The target was a MerR-family DNA-binding transcriptional regulator from Desulfovibrionaceae, possibly a single domain of it.

Target sequence: MSRTYRIGQVARKLDVNTSVLRYWETEFPQIHPIRTRSGQRLYTEEHIKTLRMIQYLVYDEGLTIEGARKRLRERSQLQPIKEKIDAEQSAHVQTRALKLQIIDELLDMKRILEGKK

Starting antibody Fv, numbered sequentially along each chain: VH: EVQLVESGGGLVQPGGSLRLSCAASGFTLSNHWVHWVRQAPGKGLEWVASINTRYGNTYYADSVKGRFTISADTSKNTAYLQMNSLRAEDTAVYYCARLLPGEEPHGPNVLAYWGQGTLVTVSS VL: DIQMTQSPSSLSASVGDRVTITCRASQSIDDRLAWYQQKPGKAPKLLIYSAKYLASGVPSRFSGSRSGTDFTLTISSLQPEDFATYYCQQGVSPKTPWTFGQGTKVEIK

Predicted starting complex, target first:
Amino acid sequence: MSRTYRIGQVARKLDVNTSVLRYWETEFPQIHPIRTRSGQRLYTEEHIKTLRMIQYLVYDEGLTIEGARKRLRERSQLQPIKEKIDAEQSAHVQTRALKLQIIDELLDMKRILEGKK
Amino acid sequence: EVQLVESGGGLVQPGGSLRLSCAASGFTLSNHWVHWVRQAPGKGLEWVASINTRYGNTYYADSVKGRFTISADTSKNTAYLQMNSLRAEDTAVYYCARLLPGEEPHGPNVLAYWGQGTLVTVSS
Amino acid sequence: DIQMTQSPSSLSASVGDRVTITCRASQSIDDRLAWYQQKPGKAPKLLIYSAKYLASGVPSRFSGSRSGTDFTLTISSLQPEDFATYYCQQGVSPKTPWTFGQGTKVEIK
């Protein structure tokens, strides 16, 4: 079983209130969280990916809920969105990797200077 | 607490330049839209520019396009408005403002938080 | 560009009066209309978003409504702190110009 998340964890990951997630569940049939025996919602990684696409369509593209629903049904239109989201994630990872490389180079220079002592 | 603080306003001659800053505290600028809205003395509100800090897209009013540049430095949690080739009609109080997308399920086009504003006067 | 025609430009009213301010959009903006209050020397304050929803901390005497491209802000019983200038704003897309109405100044009678 893939890792699952409770609604509070998902809300924190997406920086939205839980009420927004509950509303999107009512408006987007692709979001169908697993329910525990106590009735609590469990979200999979696939649900979170879909929620990030909804977030992109509604907040970054500025589409209405109806427009976002239509876009999600039309699979040919999802690839540019996935590419844009993936590009953001890749750029963040690359930036961090570059920062770590620069730190390593500065530490190497420090060792050289201290060794000349 | 969520705060936006503008700075960098002042008196400048026509054709001059200024850079406005909008320092954010109580939240990170990453994954947020930031907007500049101005108000000429005794006049109404005019949208100037927007940036999506998540993806870097920028948008400008026709009246400032080509002369103003909006940017953000997320490491400093600060947005900027670089204003070049200033004209008398650019004289205004400049506000930075943002939306709270986490509270509105229908879309992003609401300015829930505003700074106090900074005055730009373009005069000979 | 989408033009917002706000009326009246000013009005005088007494404490306790019912006040109605209207905005008309030059084309459909769905319900992407916000209302702001501004007092002299202060930044605007959000009152209503998505045509009808009250922003956090805004008194229930404020309400918003929509009929097609016509939008209304109502103050059911005007209070002393409500004397201010009010602006509507369309934000149909973050990728196109946002526009404000010219404002309505509400003054003490």

All structures and binding outcomes described here were predicted by computation, and none was measured.

## VH N52Y

VH Asn52, in CDR-H2, hydrogen-bonded to target Asp60. Set against the starting design, the N52Y candidate was predicted to bind far more weakly and was discarded. Its bound arrangement was uncertain. A tyrosine was probably too long to reproduce the short amide's bond.

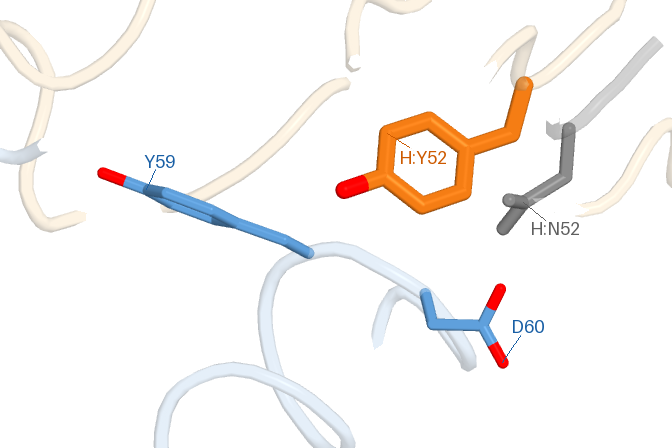
VH N52Y near target Tyr59 and Asp60, with the old side chain gray, the new one orange and target residues blue. Each close-up shows one of several predicted models, with close polar atoms joined by dashes; only those that persist from model to model count as bonds in the text.

## VL P94K

VL Pro94, in CDR-L3, rested against target Glu61 and Gly62. The predicted interaction suffered with P94K, and proline was retained. No reliable complex emerged. Although lysine could in principle pair with Glu61, losing proline's rigid ring may have loosened the loop.

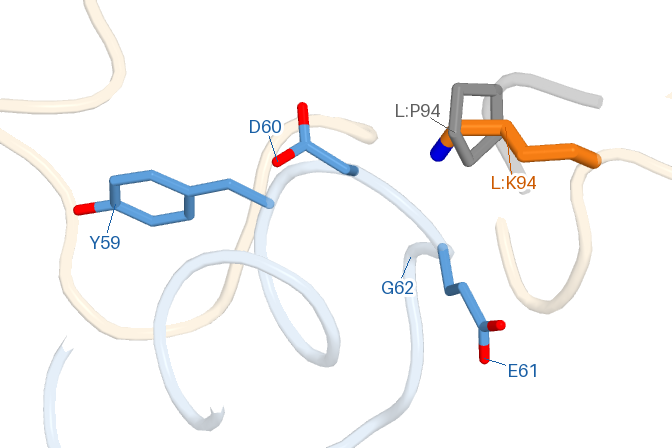
VL P94K beside target Tyr59, Asp60, Glu61 and Gly62.

## VH H106I

VH His106, in CDR-H3, lay against target Tyr23 and hydrogen-bonded to it. In the presence of H106I, modelled binding appeared diminished, and the replacement was dropped. The candidate could not be placed with confidence. Isoleucine offers neither a flat ring nor a polar group, both of which plausibly suited Tyr23.

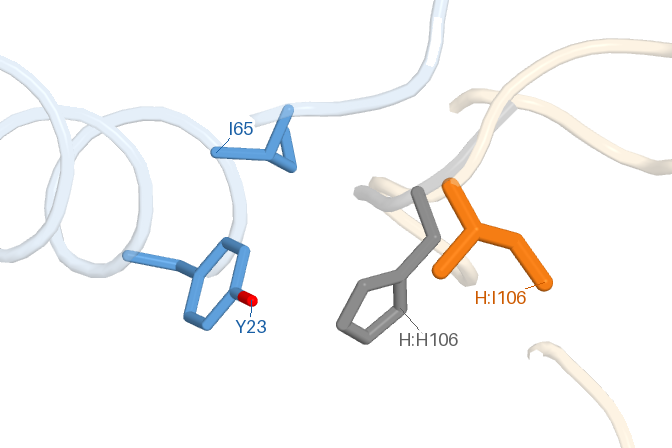
VH H106I with target Tyr23 and Ile65.

## VL K95F

VL Lys95, in CDR-L3, leaned on target Glu61 and formed a salt bridge with it. The K95F candidate was predicted to bind much less well than the starting design, which remained the current lead. Its contacts could not be assigned, but phenylalanine would have left the acidic Glu61 without its positive partner.

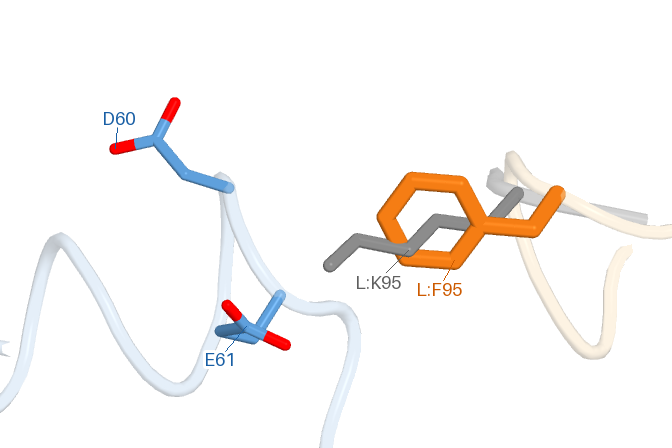
VL K95F, overlaid on the earlier complex, near target Asp60 and Glu61.

## VH S30R

VH Ser30, in CDR-H1, had no consistent contact with the target. The computed interaction benefited from S30R, and this candidate became the current lead. Arg30 formed a salt bridge with target Glu88 and lay against His92, to which it also hydrogen-bonded. Its length and positive charge apparently let it engage a helical surface beyond serine's reach.

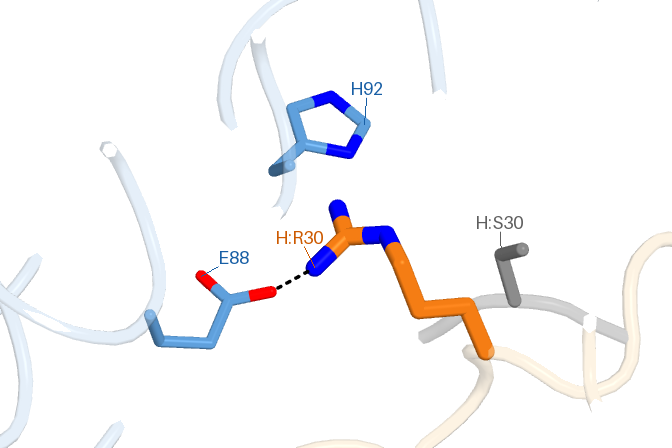
VH S30R with target Glu88 and His92.

## VL R32L

VL Arg32, in CDR-L1, hydrogen-bonded to the backbone of target loop residues Gly62 and Leu63. With R32L, predicted binding appeared greatly diminished, so arginine stayed. The model gave no dependable binding geometry. Leucine's side chain cannot donate hydrogen bonds and would presumably have left this stretch of backbone unpaired.

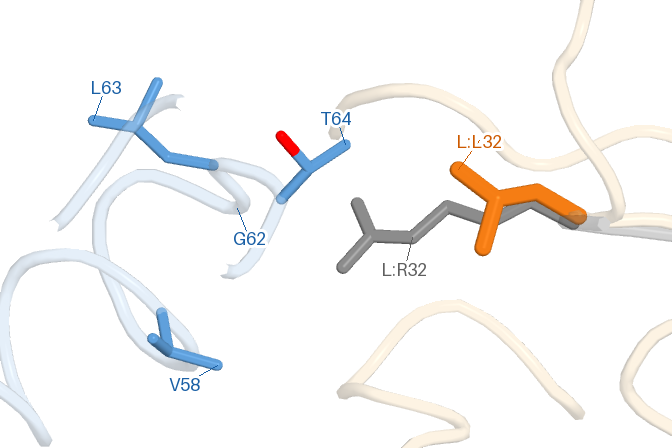
VL R32L, overlaid on the earlier complex, near target Val58, Gly62, Leu63 and Thr64.

## VL R32F

R32F placed an aromatic ring at the same VL position, again replacing the arginine bonded to target Gly62 and Leu63. Against the current lead, its predicted binding was far inferior, and it was set aside. The complex was again poorly defined. Together, the leucine and phenylalanine results suggested that hydrophobic bulk could not substitute for arginine's hydrogen-bond donors.

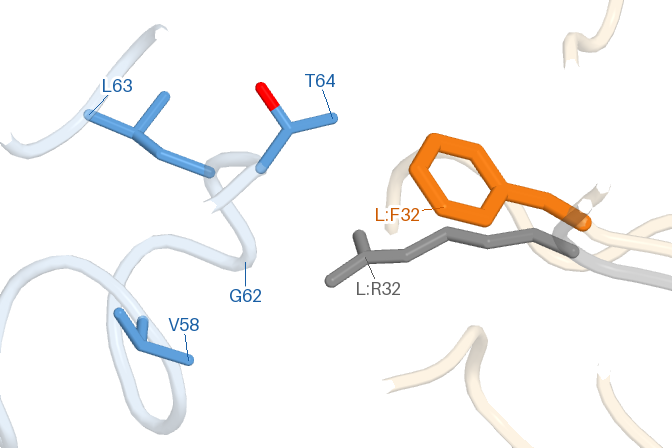
VL R32F, overlaid on the earlier complex, near target Val58, Gly62, Leu63 and Thr64.

## VH R30G/G102R

This candidate replaced VH Arg30, which engaged target Glu88 and His92, and VH Gly102 in CDR-H3, whose backbone hydrogen-bonded to target Asn17. The modelled interaction suffered severely with R30G/G102R, and neither replacement was kept. No trustworthy placement was obtained. Glycine at 30 necessarily gave up the salt bridge, while arginine at 102 may have crowded a close backbone approach, but the two effects could not be separated.

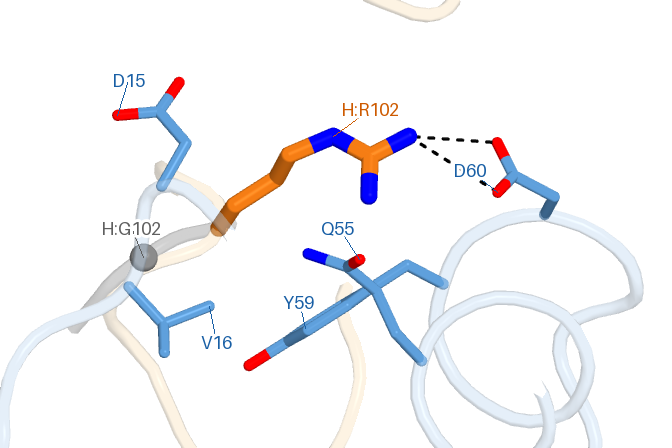
VH G102R with target Asp15, Val16, Gln55, Tyr59 and Asp60.

## VL P94K with VH Arg30

P94K was next made in the current lead carrying VH Arg30, where VL Pro94 touched target Gly62. Predicted binding appeared sharply diminished, and proline was again retained. The binding geometry remained unresolved. Arg30 evidently did not make lysine acceptable here, consistent with a local need for proline's compact, constrained shape.

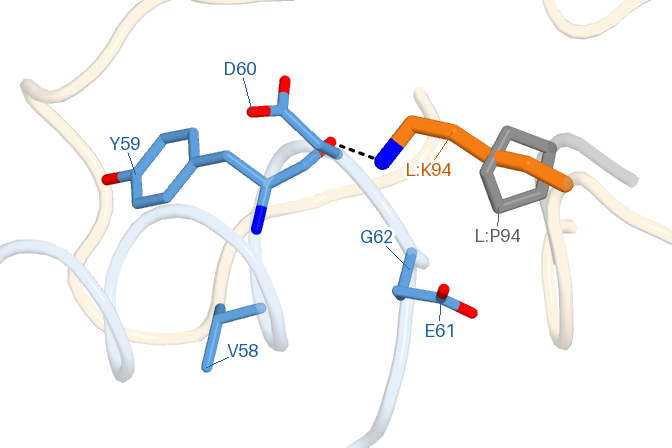
VL P94K with target Val58, Tyr59, Asp60, Glu61 and Gly62.

## VH Y55P

VH Tyr55, in CDR-H2, nestled against target Tyr56, Asp60, Lys84 and Glu88, all in helices. Compared with the current lead, the Y55P candidate was computed to bind less well and was not adopted. Its position on the target was uncertain. Proline probably could not cover the surface that the aromatic ring had spanned.

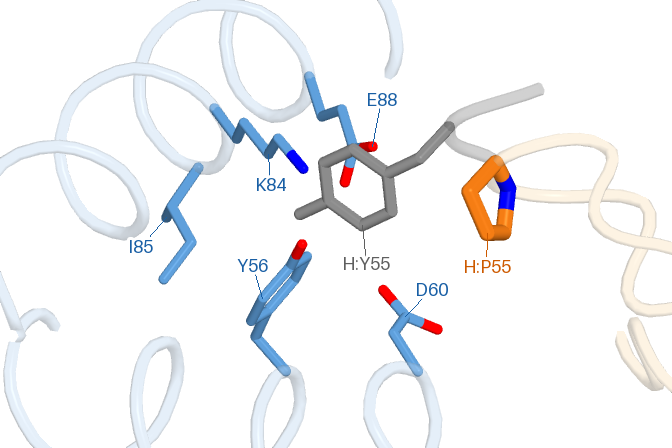
VH Y55P with target Tyr56, Asp60, Lys84, Ile85 and Glu88.

## VH Y55G

Y55G removed the VH Tyr55 side chain that lay among target Tyr56, Asp60, Lys84 and Glu88. The predicted interaction suffered greatly, leaving the current lead unchanged. No well-defined complex was found. Glycine would have left the ring's space empty, again suggesting that this site needed a large side chain.

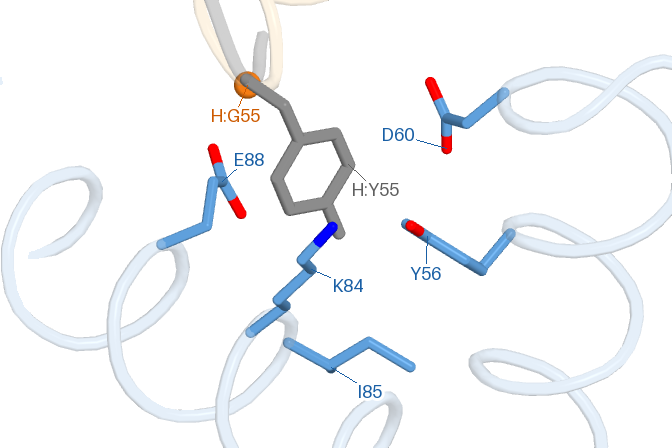
VH Y55G, overlaid on the earlier complex, near target Tyr56, Asp60, Lys84, Ile85 and Glu88.

## VH Y55F/P108Y

This candidate removed the hydroxyl from VH Tyr55, which touched target Tyr56, Asp60, Lys84 and Glu88. It also replaced VH Pro108 in CDR-H3, which rested on target Tyr59. In the presence of Y55F/P108Y, modelled binding appeared enhanced, and both replacements were carried into the new current lead.

Phe55 kept the same neighbors, suggesting that the hydroxyl was dispensable, while Tyr108 reached target Val58 as well as Tyr59. Hydrogen bonds appeared from VH Asn31 to target Asp15, from the VH Gly102 backbone to Tyr59, and from the VH Glu103 backbone to Asn17. Those from the backbones of VH Glu104 and Pro105 to target Tyr59 and Trp24, respectively, disappeared. Broader hydrophobic contact and a resettled CDR-H3 may have helped, but neither replacement was tested alone.

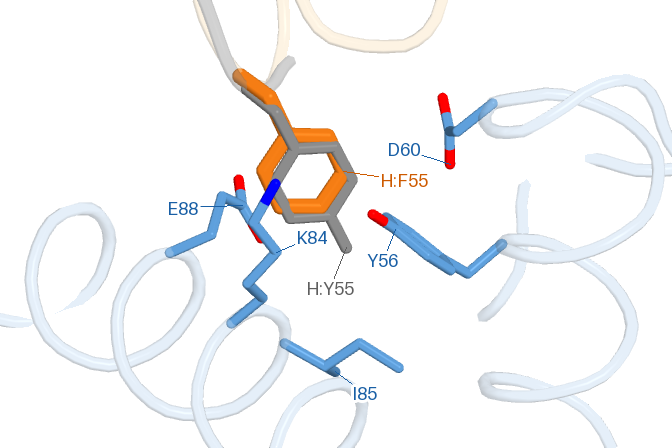
VH Y55F with target Tyr56, Asp60, Lys84, Ile85 and Glu88.

## VH G102T

The backbone of VH Gly102 now hydrogen-bonded to the backbone of target Asn17 and to Tyr59. Set against the current lead, G102T was predicted to bind more weakly, and glycine was kept. Thr102 still bonded to Asn17 but no longer to Tyr59, and VH Pro105 lost contact with target Ser19 and Val20. Even a small branched side chain seemed enough to shift the loop.

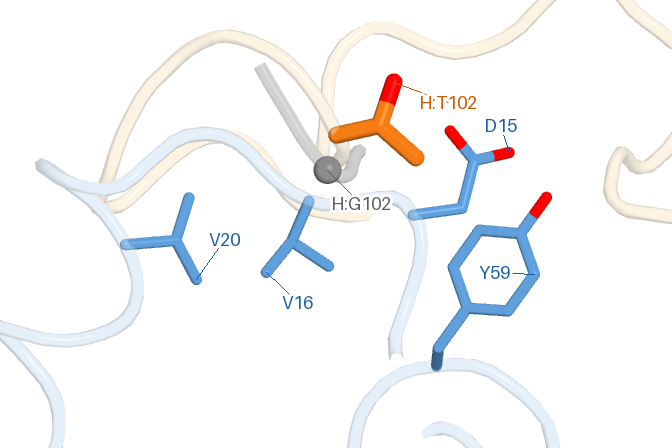
VH G102T with target Asp15, Val16, Val20 and Tyr59.

## VH G102F

G102F put a large ring on VH Gly102, whose backbone bonded to target Asn17 and Tyr59. The computed interaction suffered heavily, and the candidate was discarded. Phe102 touched target Val16 and Tyr59, but glycine's hydrogen bonds were gone. The VH Glu103 backbone also released Asn17, and VH Pro105 left Ser19 and Val20. The added hydrophobic contact apparently could not make up for the close backbone fit that glycine allowed.

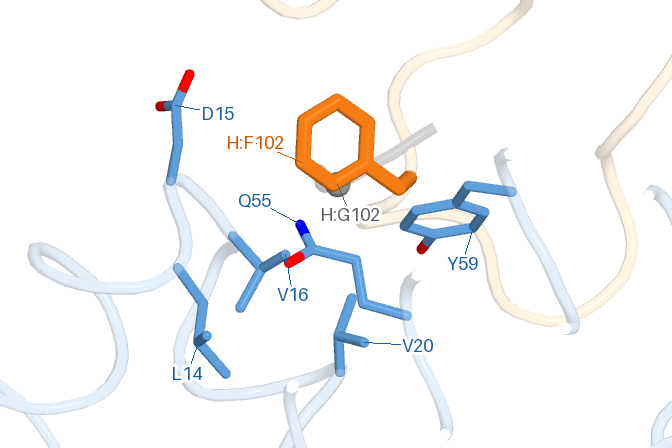
VH G102F with target Leu14, Asp15, Val16, Val20, Gln55 and Tyr59.

## VH F55L

VH Phe55 lay against target Tyr56, Asp60, Lys84 and Glu88. With F55L, predicted binding appeared much diminished, so phenylalanine stayed. Leu55 reached only Asp60. Although VL Pro94 gained contact with target Glu61, VH Arg30 lost its salt bridge to Glu88, VH Trp33 no longer rested on Asp60, and VH Pro105 left Val20. Hydrophobicity alone seemed insufficient: a broad aromatic ring probably helped seat the surrounding loops.

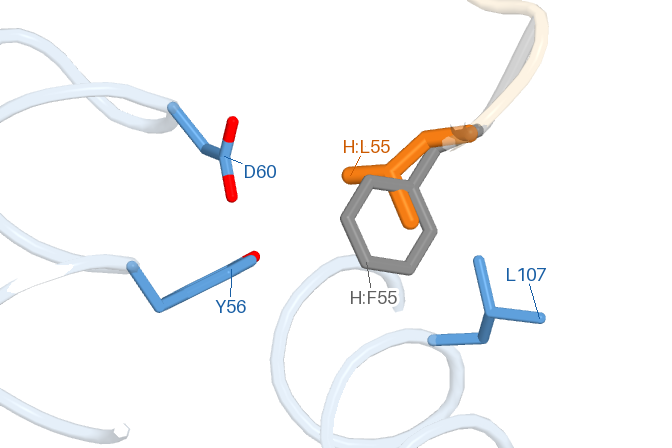
VH F55L, with the earlier binder overlaid on the new complex, near target Tyr56, Asp60 and Leu107.

## VH W33M/VL P94Q

VH Trp33, in CDR-H1, hydrogen-bonded to the backbone of target Tyr59 and lay against Asp60, while VL Pro94 touched target Gly62. Relative to the current lead, the W33M/P94Q candidate was predicted to be a far weaker binder, and both replacements were dropped.

Met33 only grazed Tyr59 and Asp60, whereas Gln94 contacted Glu61 and Gly62. VH Tyr108 gained contact with target Ile65, VL Arg32 with Thr64, and VH Asn109 bonded to the Gly62 backbone. However, VL Lys95 lost its contact and salt bridge with Glu61, and VH Pro105 left Val20. Loss of the indole's hydrogen bond and a less constrained CDR-L3 were both plausible causes, but their contributions could not be distinguished.

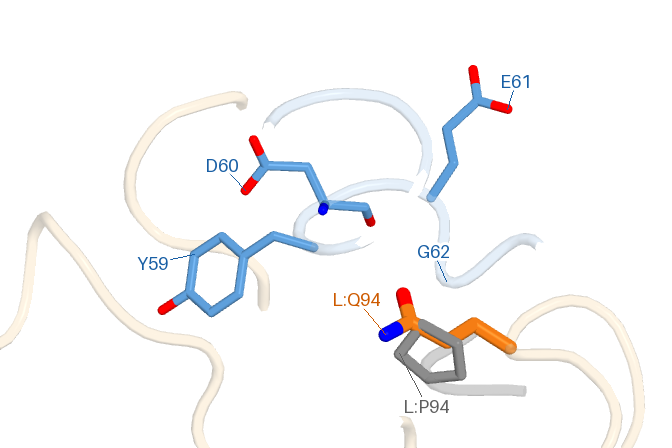
VL P94Q with target Tyr59, Asp60, Glu61 and Gly62.

## VH P101S

VH Pro101, in CDR-H3, rested against target Tyr59. The predicted interaction benefited from P101S, which was carried forward. Ser101 touched the same tyrosine, so the contacts did not explain the gain. A more flexible backbone may have eased the fit of neighboring Gly102.

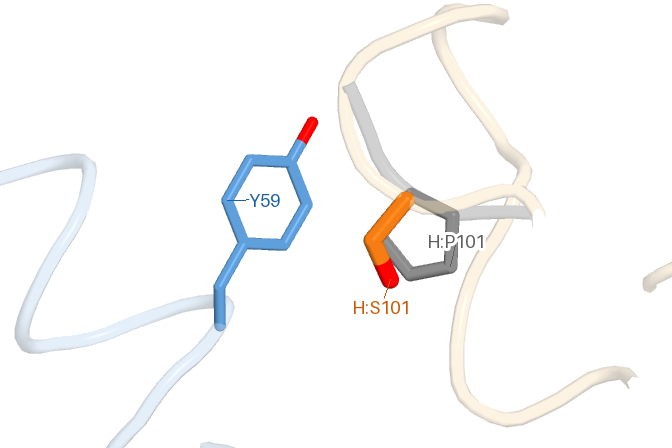
VH P101S beside target Tyr59.

## Final design and target preferences

The best design carried VH S30R/Y55F/P101S/P108Y with an unchanged VL. It was predicted to bind far better than the starting design, with a confidently modelled interface.

Final sequence: VH: EVQLVESGGGLVQPGGSLRLSCAASGFTLRNHWVHWVRQAPGKGLEWVASINTRFGNTYYADSVKGRFTISADTSKNTAYLQMNSLRAEDTAVYYCARLLSGEEPHGYNVLAYWGQGTLVTVSS VL: DIQMTQSPSSLSASVGDRVTITCRASQSIDDRLAWYQQKPGKAPKLLIYSAKYLASGVPSRFSGSRSGTDFTLTISSLQPEDFATYYCQQGVSPKTPWTFGQGTKVEIK

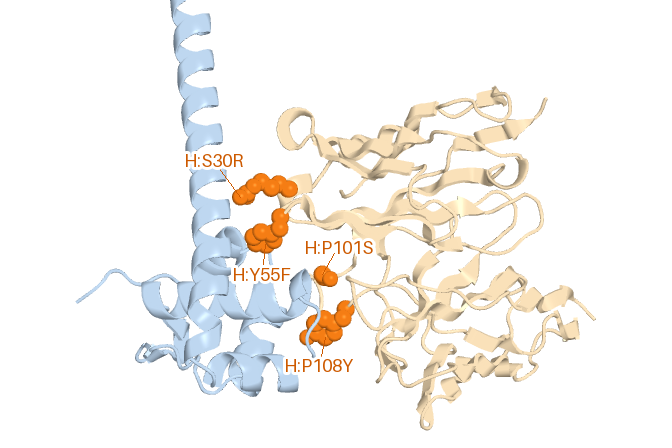
The whole final complex, with the target pale blue, the binder pale orange and side chains that differ from the start as orange spheres.

The predictions favored positive or hydrogen-bonding partners for the target's acidic helical residues: VH Arg30 for Glu88 and nearby His92, VH Asn52 and Arg54 for Asp60, and VL Lys95 for Glu61. Along the target's loops, they favored VL Arg32 as a donor to the Gly62 and Leu63 backbone, with compact VL Pro94 beside Gly62. VH Asn31 and His32 also bonded to target Asp15 in the final model, although they, like Arg54, were never varied.

Rings were favored elsewhere. VH position 55 needed an aromatic side chain among target Tyr56, Asp60, Lys84 and Glu88, and VH His106 suited Tyr23. VH Trp33 and Tyr108 flanked target Tyr59, though both were tested only in paired replacements. Within CDR-H3, serine was preferred to proline at 101, and glycine at 102 allowed backbone bonds to target Asn17 and Tyr59.

The predictions argued against adding a side chain at VH 102, placing a non-aromatic residue at VH 55, introducing lysine at VL 94, or exchanging the polar residues at VH 52, VH 106, VL 32 and VL 95 for bulky hydrophobic ones.